Engineer: The target is a DUF7674 domain-containing protein from the Terrabacteria group, possibly just one domain of it.

Target sequence: MDWQEGDDTGSHTVYGDVFVPYLIDCVKQDRRSELSKAFGYIETMLRSGDAYAEEVMFFSVLESIAFTLSSKEGLCDMLGERSKEFLKEFL

Starting nanobody, numbered sequentially along the chain: QVQLQESGGGLVQPGGSLRLSCAASGSISSMNFLGWYRQDPGKGRELVALILSEDLILYAGSVKGRFTISRDNAKNTVYLEMSSLKPEDTAVYYCNAVRRVSGGGDYDFWGQGTQVTVSS

This is the structural model for those sequences.
Amino acid sequence: MDWQEGDDTGSHTVYGDVFVPYLIDCVKQDRRSELSKAFGYIETMLRSGDAYAEEVMFFSVLESIAFTLSSKEGLCDMLGERSKEFLKEFL
Amino acid sequence: QVQLQESGGGLVQPGGSLRLSCAASGSISSMNFLGWYRQDPGKGRELVALILSEDLILYAGSVKGRFTISRDNAKNTVYLEMSSLKPEDTAVYYCNAVRRVSGGGDYDFWGQGTQVTVSS
Repeated sequence: MDWQEGDDTGSHTVYGDVFVPYLIDCVKQDRRSELSKAFGYIETMLRSGDAYAEEVMFFSVLESIAFTLSSKEGLCDMLGERSKEFLKEFL
Repeated sequence: QVQLQESGGGLVQPGGSLRLSCAASGSISSMNFLGWYRQDPGKGRELVALILSEDLILYAGSVKGRFTISRDNAKNTVYLEMSSLKPEDTAVYYCNAVRRVSGGGDYDFWGQGTQVTVSS
């Protein structure tokens, strides 16, 4: 196990390597109940007051899924307010 | 500093069940991520299950419906209930906990791993 090489597991690794692929699969499979829960989690993190968590959510998660979300009707409407604001600036 | 120790691995026949436990030397209630990963020799580690929040738990597609992650904050223990085990589940299973630090960065804690072997 290579847990000691560089940054083993941290917020950007969990979100980028685990959460983002999960979200993309949920979009492709149209898993709206799971997406609703995940979008709620994203919004909670964006409102947390933790600048590191907010940065990771904006740039590692929302930016990574923006194009895929925009390809499906109605999914962007499920996002929370802070998430929608970010995507408007980006798309 | 939190130390994590896995137990409950072993040899099991296909279709069998095991429960893995991960005992923490400190509080797990403050952790931002709690999860199980697994690894074959010479390969990268793979997510098995991850608790992001009370309402958001992620599973690898290959284990969804067969494995269940849970936590007991009072005992500072994370569990992985594994059922319908397949030879493909053979791996070393690692418990992981991550706590975000105010001002950026993360504290990252790993167990030493426990071997699960599913032999036909």

Analyst: Every structure and outcome here is a computed prediction, not a measurement.

Engineer: The first round is L56H in CDR2, where the binder's leucine rests against target F19, A38 and Y41. How does it fare?

Analyst: It underperforms badly in silico, and the starting design stays. No reliable binding pose emerges. Histidine is probably too polar for this largely hydrophobic patch.

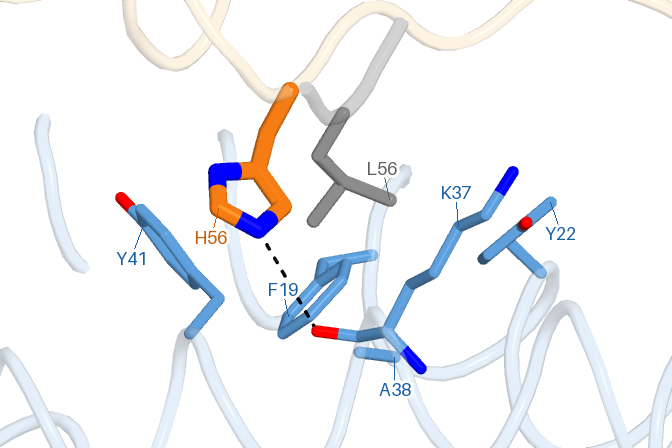
L56H beside target F19, A38 and Y41, with the old side chain gray, the new one orange and target residues blue. The close-ups each come from a single predicted structure, whose polar contacts are dashed; the description keeps to bonds found in a majority of the models.

Engineer: What about F33L in CDR1? The phenylalanine lies against target S11, V14 and Y15.

Analyst: The prediction is about level, so the change isn't kept. Leucine still touches V14 and Y15 but leaves S11, while contacts elsewhere come and go. An aromatic ring seems unnecessary here.

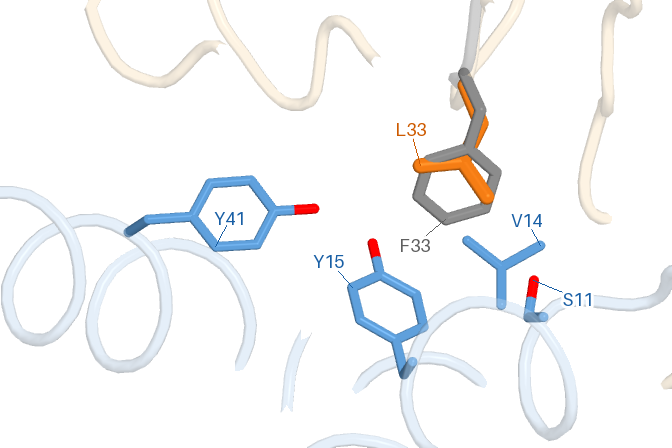
F33L with target S11, V14 and Y15.

Engineer: Next come V98N and D108L in CDR3. V98 touches target T9 and G10. D108 contacts T9, hydrogen-bonding to its backbone, and sits near target D8.

Analyst: The pair is predicted to boost binding and becomes the best design so far. The pose shifts: N98 only grazes target S11, while L108 meets G10 and V14 and makes a backbone hydrogen bond with D7. Replacing an acid near another acid with a hydrophobic residue plausibly helps, though neither change is tested alone.

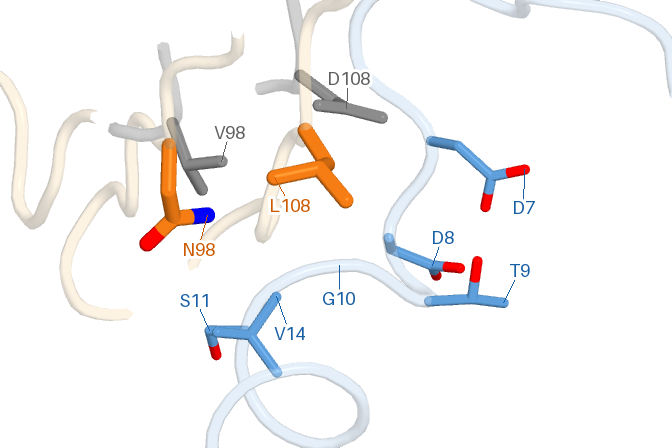
V98N and D108L with target D7, D8, T9, G10, S11 and V14.

Engineer: And F109L on top of that? This CDR3 phenylalanine rests on target G6.

Analyst: It comes out ahead in the prediction and is carried forward. L109 has no lasting target contact, but binder L50 now reaches target V14 and V18, and binder L52 reaches Y15. The benefit may be indirect, with the smaller residue letting CDR2 settle closer.

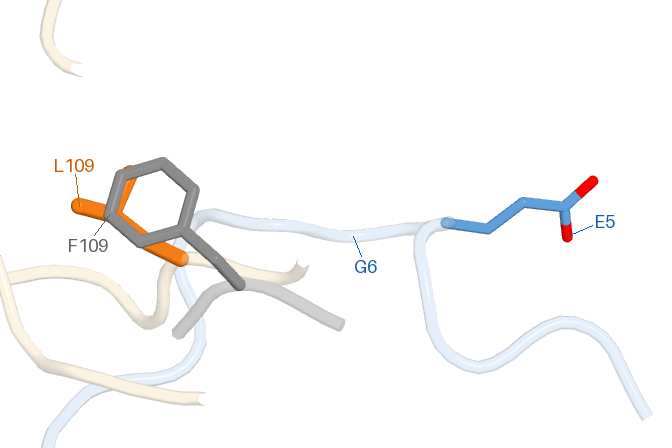
F109L with target E5 and G6.

Engineer: Then L50P with L52I, both in CDR2. L50 covers target V14 and V18, and L52 covers Y15, F19 and Y41.

Analyst: That is far inferior by the score, with no dependable pose, and is dropped. Proline removes a backbone hydrogen-bond donor, and isoleucine branches closer to the backbone than leucine. Either could disturb this hydrophobic surface.

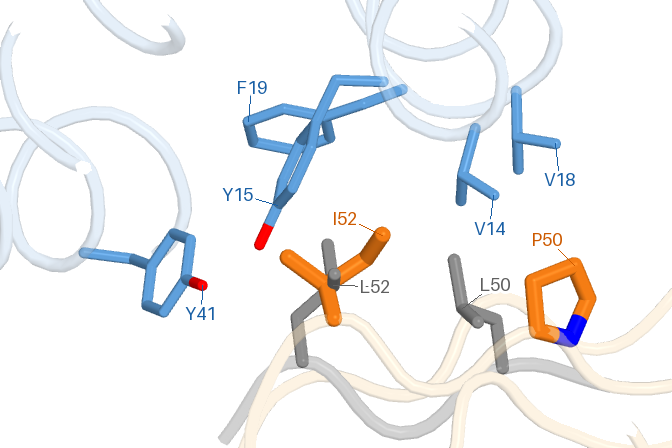
L50P and L52I with target V14, Y15, V18, F19 and Y41.

Engineer: How about L58W in CDR2 with N96W in CDR3? L58 lies on target F19 and Y22, while N96 just brushes V14.

Analyst: They are expected to reduce affinity sharply, so neither stays. The complex can't be modelled with confidence. One or both tryptophans may be too bulky for the space.

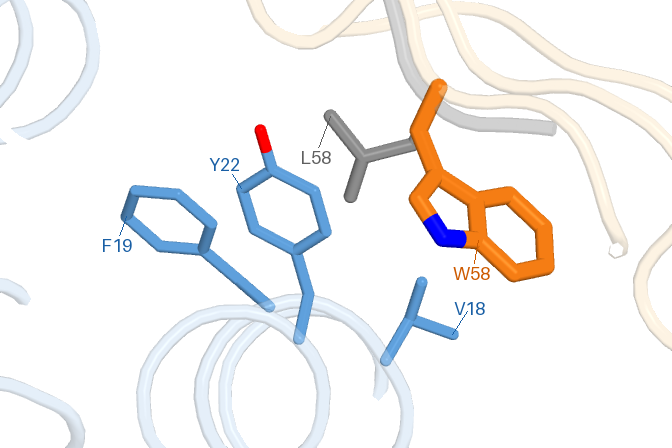
L58W, overlaid on the earlier pose, with target V18, F19 and Y22.

Engineer: Now F33G and L108Y. F33 sits on target S11, V14 and Y15. L108 touches T9, G10 and V14, with a backbone hydrogen bond to T9.

Analyst: This variant falls far behind in the prediction and is set aside. In a shifted pose, G33 loses steady contact, while Y108 touches target W3, T13 and V14 and hydrogen-bonds to the backbone of the latter two. Leucine can stand in at 33, but glycine probably leaves a hole. The tyrosine may also contribute.

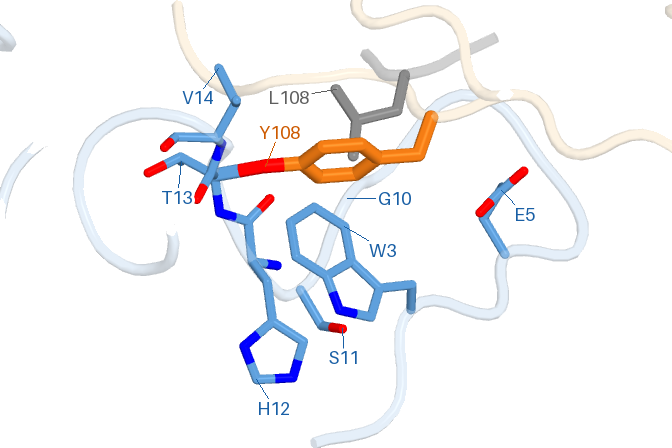
L108Y with target W3, T13 and V14.

Engineer: What do L52Q and Y107R do? Binder L52 lies against target Y15, F19 and Y41, and Y107 in CDR3 skims the loop from D7 to G10.

Analyst: They underperform by a wide margin in silico and are discarded. The nanobody binds in a different pose, with Q52 hydrogen-bonded to target E34 and R107 making no stable contact. A polar amide likely suits the aromatic patch poorly, although the arginine's effect can't be separated.

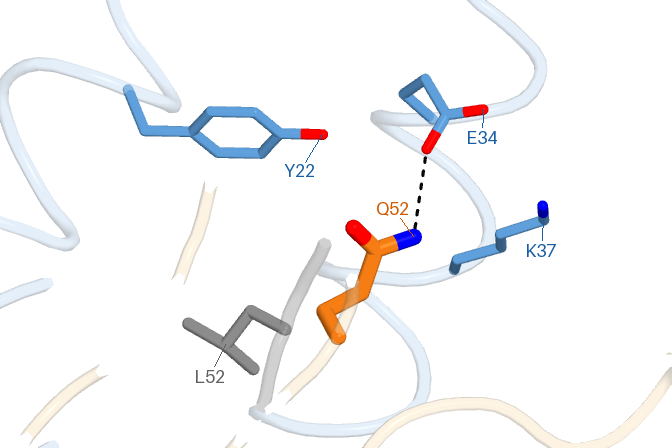
L52Q, with the old binder overlaid on the new pose, beside target Y22, E34 and K37.

Engineer: Next are D55G in CDR2 and R100T in CDR3. D55 barely reaches target K37. R100 forms a salt bridge with target D50 and leans on target Y52.

Analyst: The pair is predicted to diminish binding greatly and isn't adopted. The pose shifts, and G55 remains marginal. T100 hydrogen-bonds to D50 and touches Y52 and A53, but a neutral hydroxyl may be a poor substitute for the charge pairing.

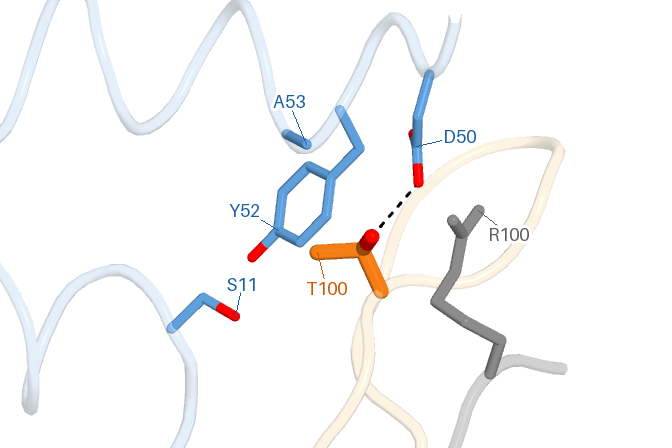
R100T, with the old binder overlaid on the new pose, beside target D50, Y52 and A53.

Engineer: And L56M with G105V? L56 contacts target F19, A38 and Y41, while G105 in CDR3 grazes Y52.

Analyst: By the score they are much inferior, so we keep the best design so far. M56 touches target Y22, K37, A38 and Y41 but loses F19, and V105 has no consistent contact. Binder residues 33, 50 and 108 also shed contacts. Losing F19 could matter, or valine could strain a loop that needs glycine's flexibility.

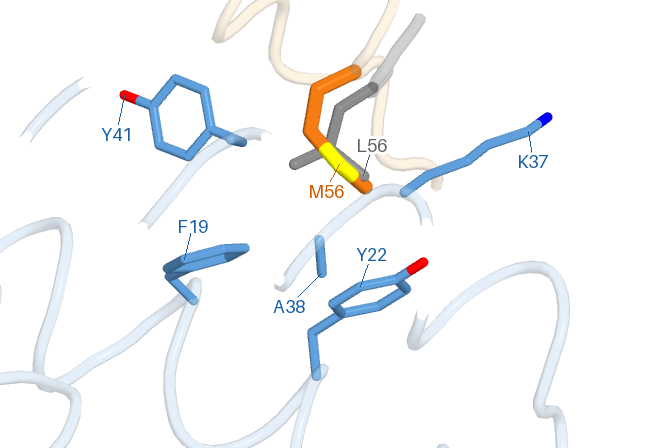
L56M with target F19, Y22, K37, A38 and Y41.

Engineer: What about L50H and L108G? Binder L50 rests on target V14 and V18, and L108 on T9, G10 and V14.

Analyst: A large reduction in affinity is expected, and both leucines stay. H50 hardly touches the valines, and G108 retains only a backbone hydrogen bond to T9. Both changes strip hydrophobic cover from target V14, a likely cause.

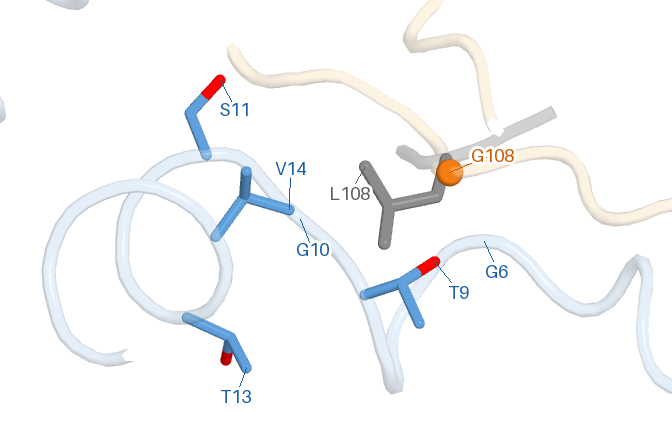
L108G with target T9, G10 and V14.

Engineer: The next round is N96D alone. The asparagine makes only glancing contact with target V14.

Analyst: It comes out behind in the prediction, though less dramatically, and is dropped. D96 has no steady contact. So faint a lost contact explains little, but a negative charge may be unwelcome near a valine on this acidic target.

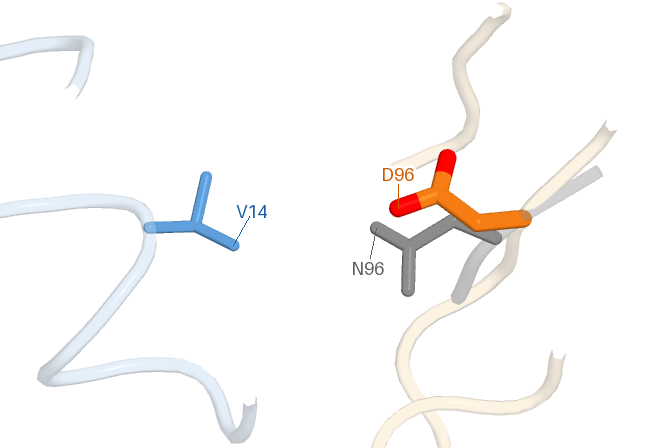
N96D with target V14.

Engineer: Now L56H again, this time on the best design so far, where the leucine still meets target F19, A38 and Y41.

Analyst: It underperforms heavily in silico here too and is rejected. The binder takes a different pose, with H56 against target Y22. Histidine again seems unable to replace leucine's hydrophobic fit.

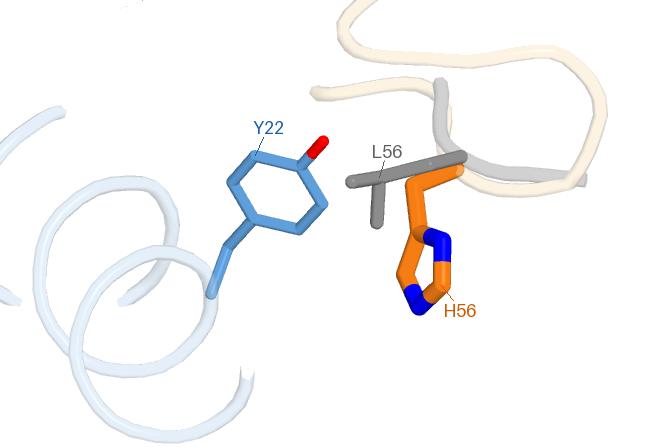
L56H, with the old binder overlaid on the new pose, beside target Y22.

Engineer: How do L50D and R100G fare? Binder L50 covers target V14 and V18, and R100 pairs with target D50 and touches Y52.

Analyst: They are predicted to diminish binding severely and go no further. No trustworthy pose appears. An acid facing valines and the removal of a salt bridge are both plausible causes.

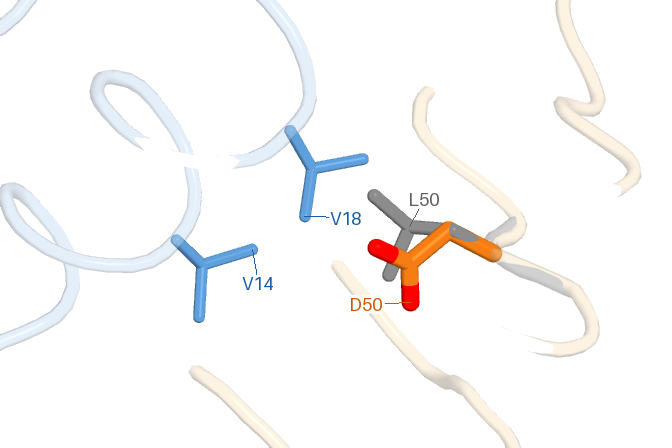
L50D, overlaid on the earlier pose, with target V14 and V18.

Engineer: Next is F33L with L56W. F33 touches target S11, V14 and Y15, and L56 touches F19, A38 and Y41.

Analyst: The combination outperforms the best design so far in silico and replaces it. L33 keeps those contacts, while W56 holds F19, A38 and Y41 and adds Y22 and K37. Binder Y37, in the framework, gains target M1 and W3, though some CDR2 contacts fade. F33L was neutral earlier, which points to tryptophan's broad hydrophobic face, but that was in a different background.

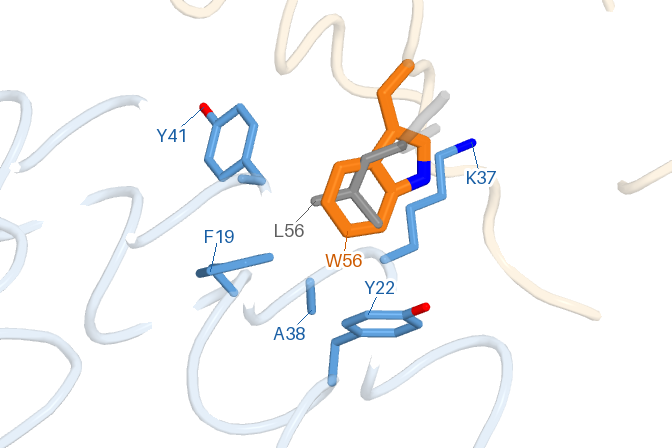
L56W with target F19, Y22, K37, A38 and Y41.

Engineer: From there, what about S53T and R100S? S53 in CDR2 now only brushes target Y41, and R100 still engages target D50 and Y52.

Analyst: They land far behind in the prediction and aren't kept. T53 settles against Y41, but S100 has no lasting contact, and binder Y37 loses target M1 and W3. The missing salt bridge is the likelier cause.

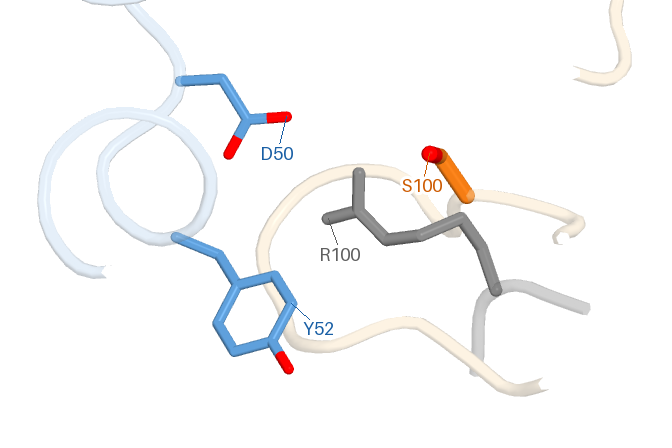
R100S with target D50 and Y52.

Engineer: And D106E in CDR3? The aspartate's backbone hydrogen-bonds with target D8, T9 and G10. Its side chain bonds to the G10 and S11 backbone and to the S11 and Y52 hydroxyls.

Analyst: It is expected to reduce affinity substantially, so aspartate stays. E106 keeps the side-chain hydrogen bonds, but its backbone pairs with target D7 instead, and it no longer packs against G10. The extra carbon probably pushes the two loops out of register.

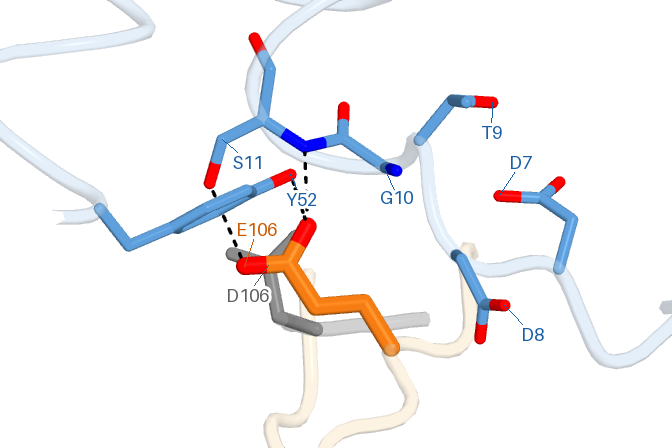
D106E with target D7, D8, T9, G10, S11 and Y52.

Engineer: What about R100Y alone, replacing the arginine that contacts target D50 and Y52?

Analyst: It is far inferior by the score and is discarded, with no convincing pose. This isolates position 100, and suggests that a large aromatic side chain can't make up for arginine's positive charge.

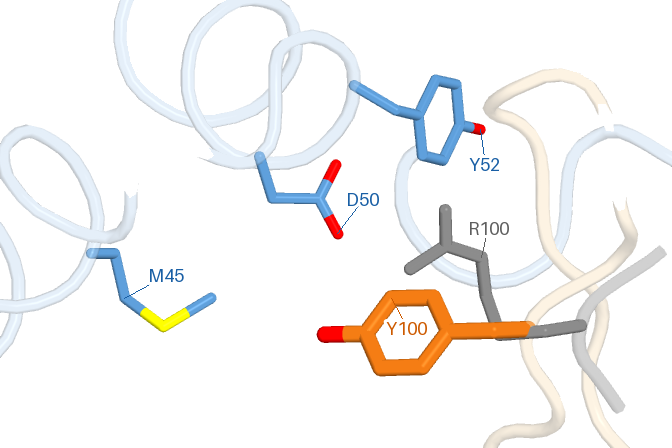
R100Y with target M45, D50 and Y52.

Engineer: Then R100N with G104A. Besides R100's contacts with target D50 and Y52, G104 in CDR3 lightly touches Y52.

Analyst: The pair underperforms greatly in silico and is dropped, again without a reliable pose. Asparagine is short and neutral, so the loss fits the other replacements at 100, though alanine might also restrict the loop.

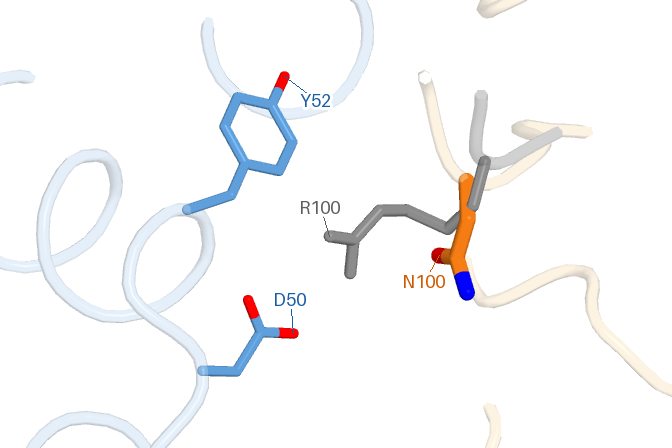
R100N, overlaid on the earlier pose, with target D50 and Y52.

Engineer: Which design is the best overall?

Analyst: The one carrying F33L, L56W, V98N, D108L and F109L. It comes out far ahead of the start in the prediction, and its interface is modelled with confidence.

Final sequence: QVQLQESGGGLVQPGGSLRLSCAASGSISSMNLLGWYRQDPGKGRELVALILSEDWILYAGSVKGRFTISRDNAKNTVYLEMSSLKPEDTAVYYCNANRRVSGGGDYLLWGQGTQVTVSS

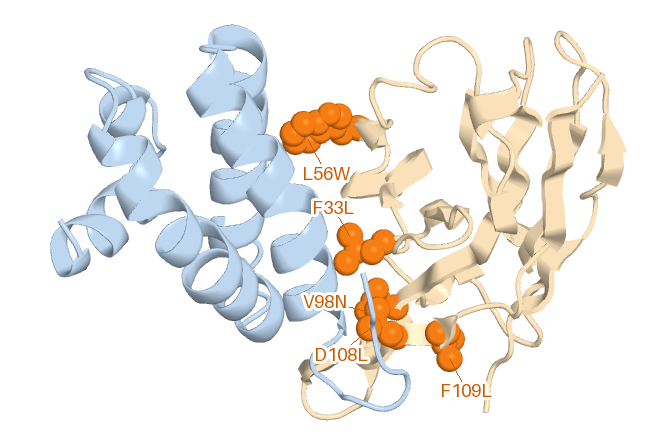
The final complex, with the target pale blue, the binder pale orange and the changed side chains as orange spheres.

Engineer: So what does this target want from a binder?

Analyst: The predictions favor hydrophobic cover for its helices: binder L33 on target V14 and Y15, L50 on V14 and V18, L52 on F19 and Y41, and L58 on Y22. At 56, they favor a tryptophan spanning F19, Y22, K37, A38 and Y41.

In CDR3, they favor arginine at 100 to pair with target D50, and aspartate at 106 for hydrogen bonds around G10, S11 and Y52. Leucine suits 108, beside target W3, G10 and T13, and is preferred to phenylalanine at 109. Framework Y37 and W110 add contacts with the target's N-terminal loop.

The clearest things to avoid are histidine at 56, a longer acid at 106, an acid at 96 and losing the arginine at 100. Paired changes also argue, less directly, against polar residues at 50 and 52, proline at 50, glycine at 33 or 108, and tryptophans at 58 and 96 together.